The target is 7,8-dihydroneopterin aldolase, an enzyme of folate biosynthesis, from the Terrabacteria group; the sequence shown may be one domain of it. The binder is an 80-residue minibinder. Every structure and every outcome below comes from a prediction model, and no assay has tested any of them.

Target sequence: MDVIQLAGMSFYGYHGVRHEERSLGQRFTVDLQLELDLTTAARDDDLATSVDYAEVWHCVQGVVEGPPARLIETVGARIVEALLDRFQRVERVSVRIAKPWAPIPGAHLSTVAVELSRTRPDPPGGDPGQG
Starting binder, the first parent sequence: MNLKRVKELRKMLKEQDKPAEKYNKKARKILMPDFDSGGNLPPKRFKELKSKYLKVYEKYAKEWEKYDKIDKELKKELGL

Predicted starting complex, target first:
């Protein structure tokens, strides 16, 4: 399985349980790994057989800058679901979403992050696609 | 239930958007150098800005206490 990676994406968002987070906002960072077969795209030099990373970025933007969630786990799950729904060629999505500026009173830490990974579910009783 | 008081409390709670907007602007301005650098600020600069950012959060939290008290009184008037 080959990988397309989008790293270091930054967004200003309002996700959080605390009222201050929902009102004042903070920076969120997102890193992605998209697993798919790139053999055809690499051979034929054809974007139609790959995934347009600009469209991936905008899809992520729509989630992170969309309606606030309470948990970054929820934001991560929304990203995974949106990408698998929109980009049918992608077999697995791995996402890391972080709050490098998490406003925890009295805490001494660099960041708070969640990592999620999801594989496209097999169709019920059907044949898997060509791998 | 005192309907006049309920209307007063709801009107007071609508004013909570003003400090939220003020402190949101302050927080964004302090964070903007980090955003512009792609999260690559030198550690000393990062610590300095994060300290200012957390103070903005603390100041907003203290102002919010006023609206939290108003919200609790409103819930009491509504029997919640």

The site on the target combines a helical stretch (H19, E20, E21, S23, L24), strand residues (S10, F11, Y12, Q26, R27) and loops that include Y14, P100, W101, P103 and P105. It offers aromatic surface, acidic and basic charge, and exposed backbone. Two binder helices cover it: helix 1 lies along the strands and L24, while helix 2 runs from W101 to H19.

Each trial tests replacements in the parent sequence. A variant becomes the new parent only if it is predicted to be better; otherwise the parent stays as it is.

## Trial 1: P19K, F46Y, K52E

Would the P19K, F46Y, K52E variant outcompete the parent sequence for the target? In the binder, F46 on helix 2 packs against the target's W101. P19 on helix 1 and K52 on helix 2 have no steady target contact.

Prediction: Yes, plausibly it would, and by a large margin. Y46 still packs on W101 and also hydrogen-bonds to it, while K19 and E52 remain without contacts. A likely reason is that tyrosine keeps the aromatic ring and adds a polar group, though the three replacements came together and none can claim the credit. All three are carried forward.

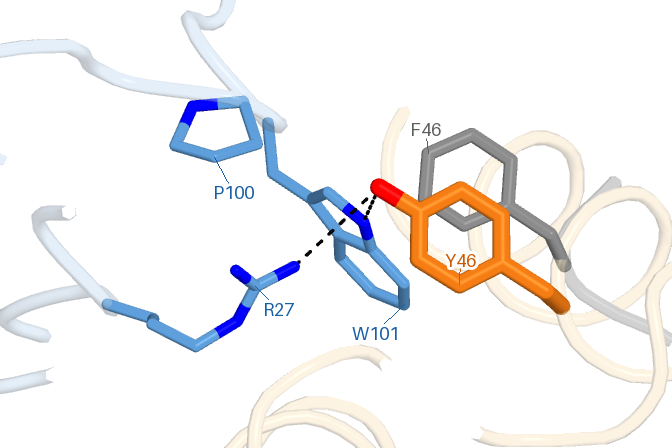
Close-up of F46Y, with the old side chain in gray, the new one in orange and target residues R27, P100 and W101 in blue. In every panel, a dashed line is a polar contact in that particular model; the description keeps to bonds found in a majority of the models.

## Trial 2: R28W, L49Y, K50R

Can you please tell me, is the R28W, L49Y, K50R variant better, worse, or the same as the parent sequence for binding the target? R28 on helix 1 packs on the target's L24. On helix 2, L49 packs on W101, and K50 packs there too while hydrogen-bonding to the backbone of P100, L109 and S110.

Prediction: Worse, by a lot. The model settles on no reliable placement for this variant, so its new contacts cannot be read. Perhaps the added bulk at all three positions fits poorly, but the trial cannot say which replacement matters most.

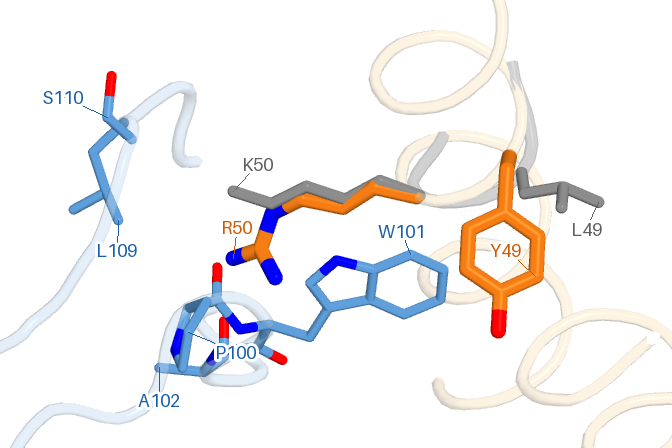
Close-up of K50R and L49Y, laid onto the earlier design's pose, with target residues P100, W101, A102, L109 and S110.

## Trial 3: L49F, E58R, Y60M

How would you describe the impact of L49F, E58R and Y60M on binding? All three sit on helix 2. L49 packs on W101, E58 packs on P105, and Y60 hydrogen-bonds to H19 and S23 while packing on E20 and L24.

Prediction: Negative, most likely, and strongly so. F49 still covers W101, but R58 has no steady contact and M60 keeps only E20. Methionine has no hydroxyl to replace tyrosine's hydrogen bonds, which may contribute; the shared trial leaves the blame undivided.

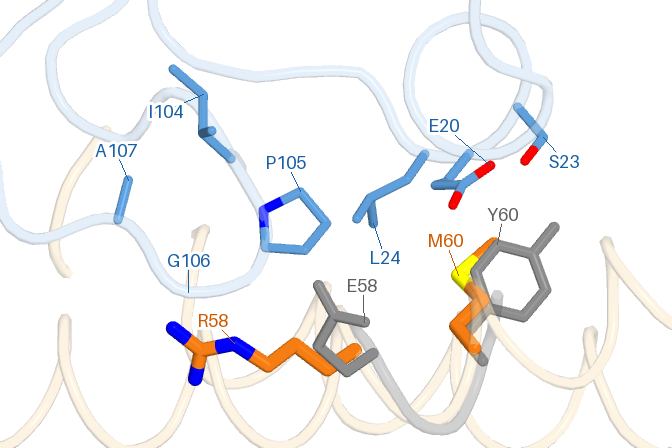
Close-up of Y60M and E58R, with target residues E20, S23, L24, I104, P105, G106 and A107.

## Trial 4: A27F, D34W, F35L

In a hypothetical where the parent sequence acquires A27F, D34W and F35L, which direction would binding move? On helix 1, A27 packs on L24, D34 forms a salt bridge with the target's R27 and packs on W101, and F35 packs on F11, Y12 and R27.

Prediction: Downward, most likely, and a long way. No trustworthy pose emerges. One inference is that tryptophan, being uncharged, cannot replace the salt bridge to R27, but the other two replacements may also do harm.

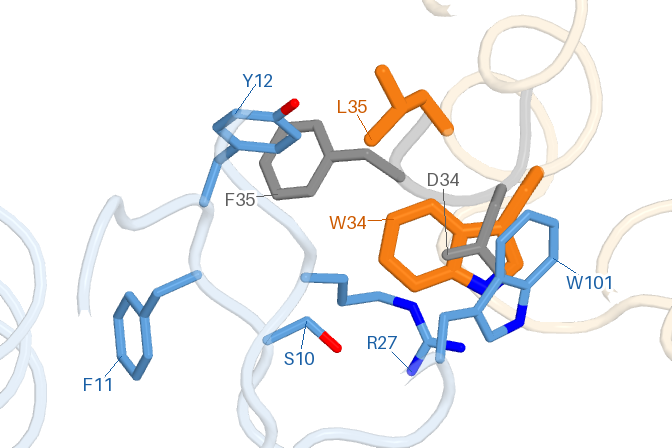
Close-up of F35L and D34W, laid onto the earlier design's pose, with target residues S10, F11, Y12, R27 and W101.

## Trial 5: A27L, Y46N, D68E

Which direction does the affinity for the target move with A27L, Y46N and D68E? A27 packs on L24, Y46 packs on and hydrogen-bonds to W101, and D68, on helix 2, has no steady contact.

Prediction: Downward, clearly though not drastically. L27 keeps L24, but N46 only grazes W101, and E68 comes near the target's E20, which carries the same charge. K50 also loses its hydrogen bond to the backbone of L109. Asparagine has no aromatic ring to lay against W101, a plausible part of the loss.

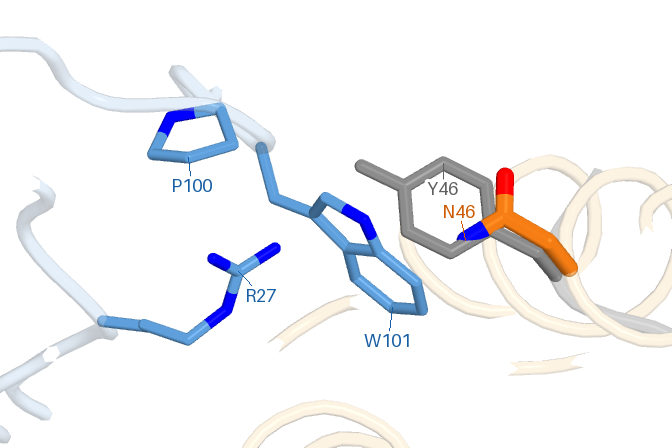
Close-up of Y46N, with target residues R27, P100 and W101.

## Trial 6: A61M

Say whether A61M hurts or helps the binder's binding to the target. A61 is a small residue on helix 2 that packs on E20.

Prediction: Hurts, and badly. M61 still packs on E20 and even adds P105, so the contact list does not explain the drop. Perhaps the longer side chain is too large for this tight spot.

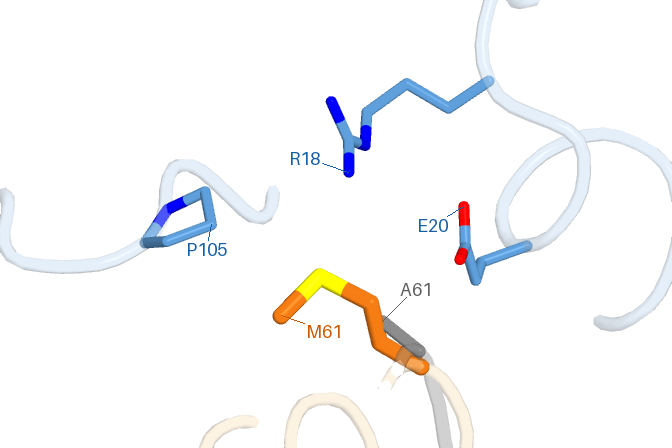
Close-up of A61M, with target residues R18, E20 and P105.

## Trial 7: D34W

Would the D34W variant outcompete the parent sequence for the target? This time the replacement stands alone. D34 holds a salt bridge with R27 and packs on W101.

Prediction: No, plausibly it would lose, by a wide margin. Again the model finds no dependable pose. With nothing else changed, the loss belongs to this replacement, and the missing negative charge opposite R27 is a reasonable suspect.

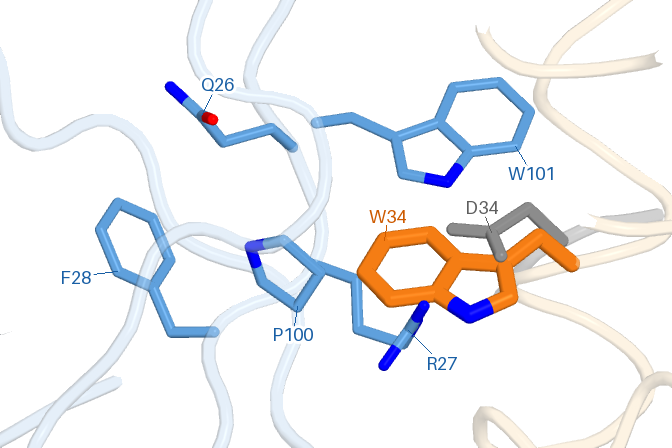
Close-up of D34W, laid onto the earlier design's pose, with target residues Q26, R27, F28, P100 and W101.

## Trial 8: M12Q

Can you please tell me, is the M12Q variant better, worse, or the same as the parent sequence for binding the target? M12 lies on helix 1 and has no steady target contact.

Prediction: The same. Q12 makes no steady contact either. Swapping a greasy side chain for a polar one probably matters little where the target is out of reach.

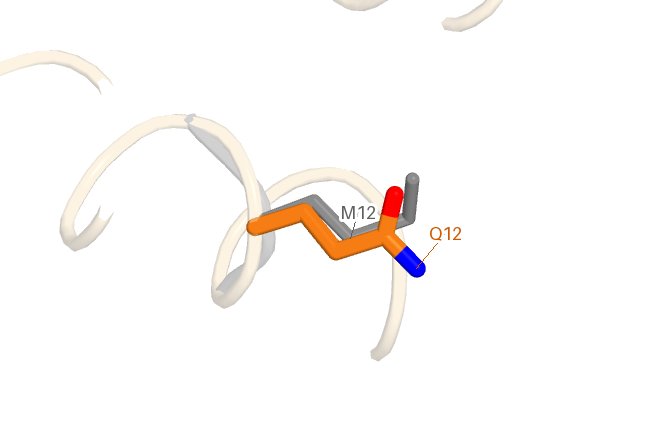
Close-up of M12Q, where no target residue is close enough to be drawn.

## Trial 9: D34E

How would you describe the impact of D34E on binding? D34 pairs with R27 through a salt bridge and packs on W101; glutamate has the same charge on a longer side chain.

Prediction: Negative, most likely, and strongly so. E34 keeps both the salt bridge and the W101 contact, but elsewhere Y60 loses its hydrogen bonds to H19 and S23. The charge alone therefore seems insufficient, and the extra length may be what disturbs the fit.

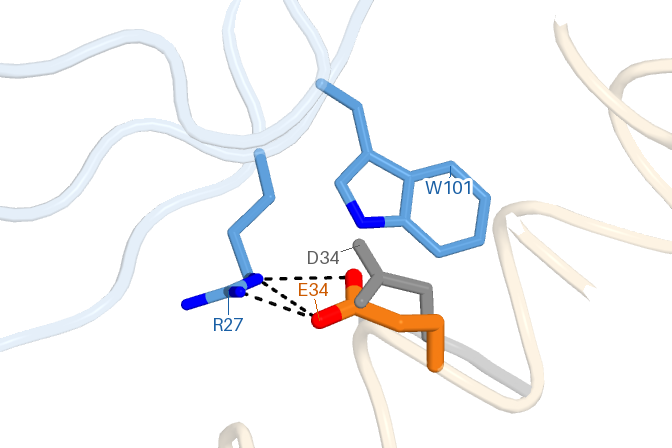
Close-up of D34E, with target residues R27 and W101.

## Trial 10: R28K, D34N, G38A

In a hypothetical where the parent sequence acquires R28K, D34N and G38A, which direction would binding move? R28 packs on L24, D34 bridges to R27 and packs on W101, and G38, in the loop between the helices, only brushes S10 and R27.

Prediction: Downward, most likely, and steeply. The variant has no reliable pose to read. Asparagine is neutral and cannot form D34's salt bridge, a probable factor, though the trial does not separate it from the other two.

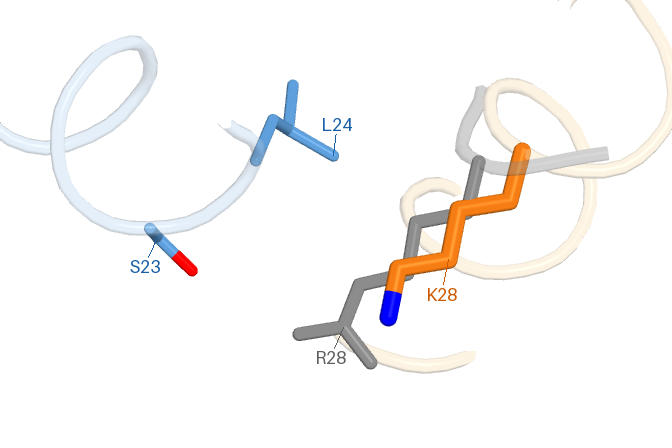
Close-up of R28K, laid onto the earlier design's pose, with target residues S23 and L24.

## Trial 11: K59E, A61V, K75E

Which direction does the affinity for the target move with K59E, A61V and K75E? All three are on helix 2. A61 packs on E20, while K59 and K75 have no steady contact.

Prediction: Downward, by a clear but not extreme step. V61 still packs on E20, and E59 and E75 touch nothing steadily, so the contacts leave the result unexplained. Valine's greater size at position 61 is one possibility, and the two charge reversals cannot be excluded.

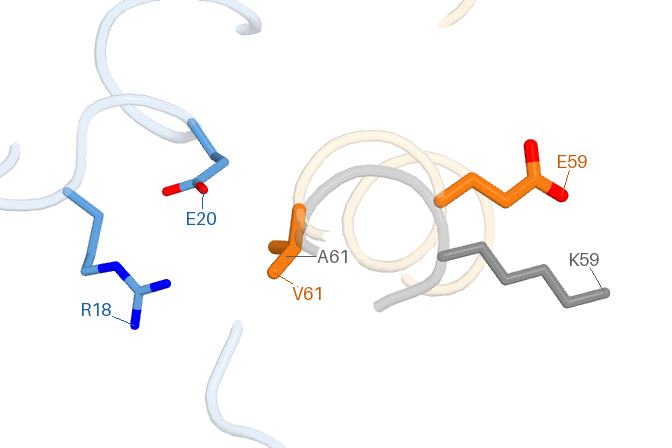
Close-up of A61V and K59E, with target residues R18 and E20.

## Trial 12: R28Y

Say whether R28Y hurts or helps the binder's binding to the target. R28 packs on L24 from helix 1.

Prediction: Hurts, plainly. Y28 gives up L24 and packs on Y12 instead, and Y60 gains packing on H19 and S23. These gains do not rescue the variant; the loss of arginine's positive charge and its L24 contact may outweigh them.

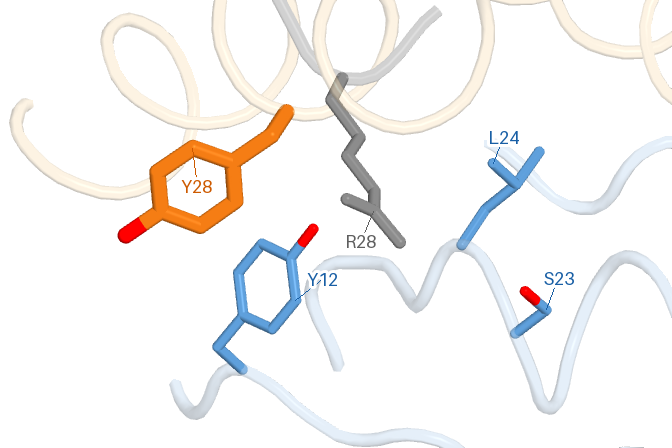
Close-up of R28Y, with target residues Y12, S23 and L24.

## Trial 13: L31V, L49A, Y60E

Would the L31V, L49A, Y60E variant outcompete the parent sequence for the target? L31 and L49 both pack on W101, from helix 1 and helix 2 respectively. Y60 hydrogen-bonds to H19 and S23 and packs on E20 and L24.

Prediction: No, plausibly it would lose, and heavily. V31 and A49 still reach W101, but I30 no longer does. E60 keeps S23 and E20 yet loses H19 and L24. Placing a negative charge beside the target's E20 is probably unfavorable, although the two trimmed leucines may share the blame.

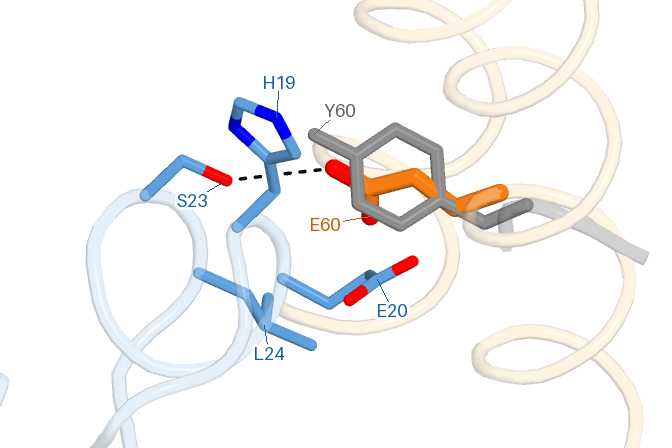
Close-up of Y60E, with target residues H19, E20, S23 and L24.

## Trial 14: P33V

Can you please tell me, is the P33V variant better, worse, or the same as the parent sequence for binding the target? P33 sits within helix 1 and has no steady target contact.

Prediction: Better, by a clear step. V33 touches nothing steadily itself, but nearby L31 now packs on L24 as well. Proline lacks the backbone hydrogen that helices normally use for bonding, so an easier helix is a possible reason; the contacts alone do not settle it. V33 joins the parent sequence.

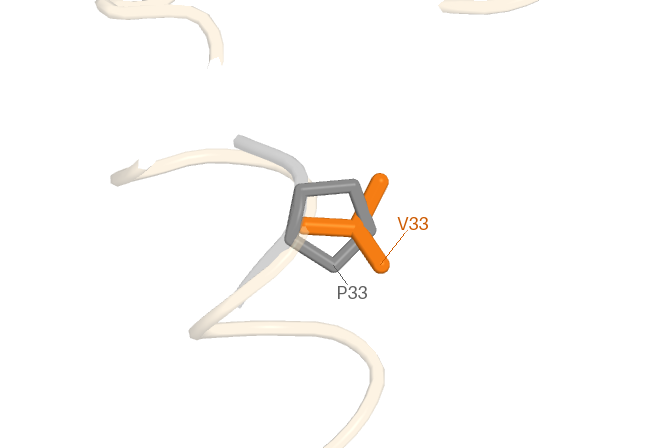
Close-up of P33V, where no target residue is close enough to be drawn.

## Trial 15: L31E, G39I, Y60F

How would you describe the impact of L31E, G39I and Y60F on binding? L31 packs on Y12, L24 and Q26. G39, in the loop, barely reaches R27. Y60 hydrogen-bonds to H19 and S23 and packs on E20 and L24.

Prediction: Negative, most likely, and severe. No dependable pose results. A charged glutamate suits the greasy surface around L24 poorly, and phenylalanine lacks tyrosine's hydroxyl; either could contribute.

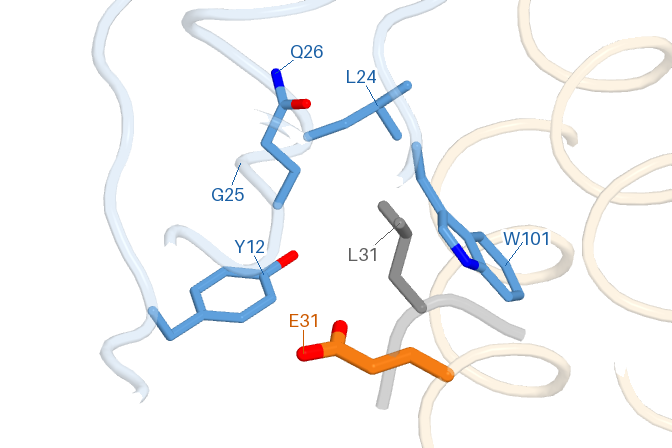
Close-up of L31E, laid onto the earlier design's pose, with target residues Y12, L24, G25, Q26 and W101.

## Trial 16: M32I, F35W, Y53Q

In a hypothetical where the parent sequence acquires M32I, F35W and Y53Q, which direction would binding move? On helix 1, M32 packs on Y12, and F35 packs on F11, Y12 and R27. On helix 2, Y53 packs on W101.

Prediction: Downward, most likely, and far. The pose is too uncertain to interpret. Glutamine cannot offer W101 an aromatic ring, which may matter, but the trial isolates none of the three.

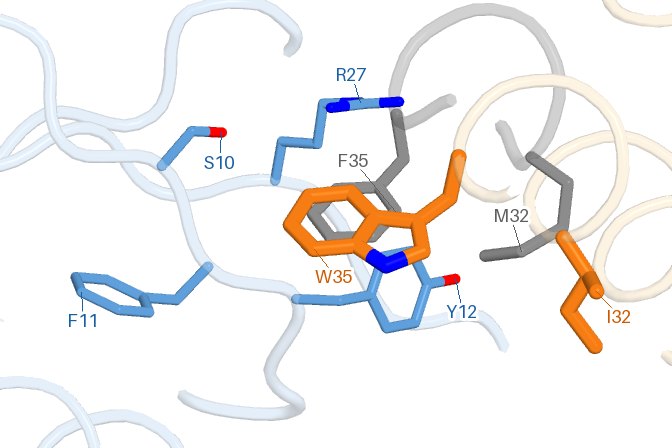
Close-up of F35W and M32I, with target residues S10, F11, Y12 and R27.

## Trial 17: N24Y

Which direction does the affinity for the target move with N24Y? N24 on helix 1 hydrogen-bonds to S23 and packs on L24.

Prediction: Nowhere; it stays put. Y24 hydrogen-bonds to the backbone of S23 and packs on both S23 and L24. Tyrosine is larger but also polar, so it probably replaces what asparagine provided without improving on it.

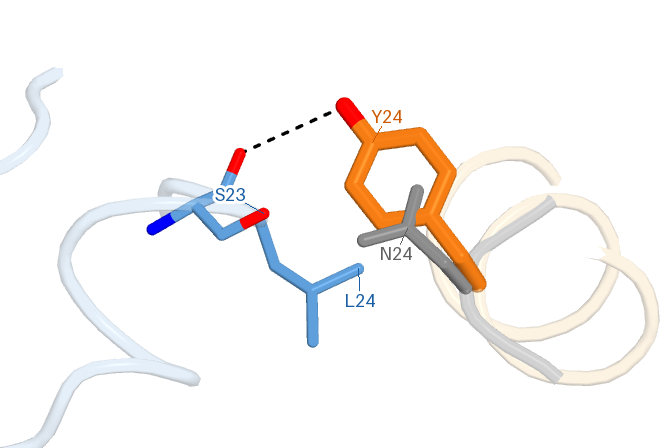
Close-up of N24Y, with target residues S23 and L24.

## Trial 18: N24R

Say whether N24R hurts or helps the binder's binding to the target. The parent sequence still has N24, bonded to S23 and packed on L24.

Prediction: Neither. R24 hydrogen-bonds to S23 and to its backbone and keeps L24. The extra hydrogen bond brings no predicted gain, perhaps because asparagine already serves this polar edge well enough.

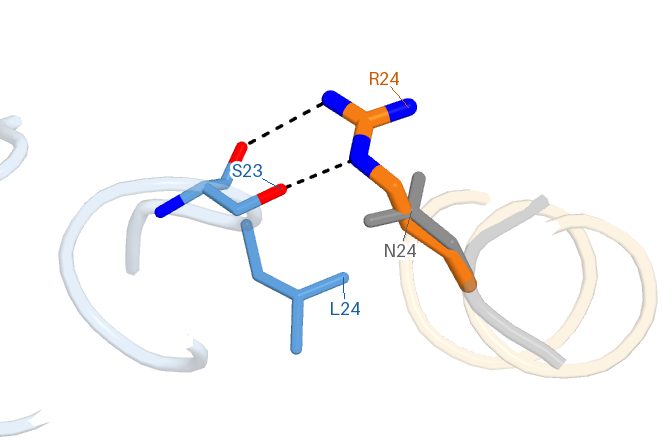
Close-up of N24R, with target residues S23 and L24.

## The final design and what the target wants

The best design is the parent sequence after P33V, which carries P19K, P33V, F46Y and K52E. It is predicted to be far better than the starting binder.

Final sequence: MNLKRVKELRKMLKEQDKKAEKYNKKARKILMVDFDSGGNLPPKRYKELKSEYLKVYEKYAKEWEKYDKIDKELKKELGL

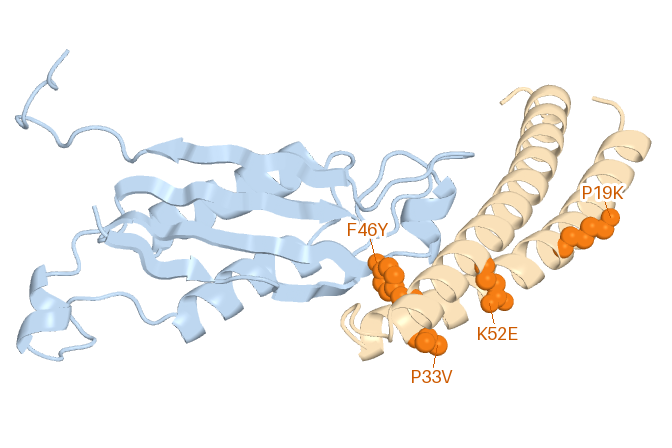
The whole final complex, with the target in pale blue, the binder in pale orange and the side chains that differ from the start as orange spheres.

The predictions favor a binder that meets R27 with a short acid. D34 is the clearest case: tryptophan and glutamate each fail there alone. A61 should stay small, since methionine alone is strongly unfavorable and valine appears in a losing group. R28 is better kept than changed to tyrosine.

Other lessons are less certain because the replacements came in groups. W101 seems to want aromatic and greasy partners: Y46, L49, Y53 and L31. Y60 seems to need both its ring and its hydroxyl near H19 and S23, as methionine, glutamate and phenylalanine all appear in losing groups. F35 is best left to cover F11 and Y12, and K50 to reach the loop backbone.

Position 24 tolerates asparagine, tyrosine or arginine, and position 12 looks free to vary. P33V shows that a residue without target contacts can still matter. The predictions advise against extra bulk at A61, a lost or lengthened acid at D34, and new negative charge near E20.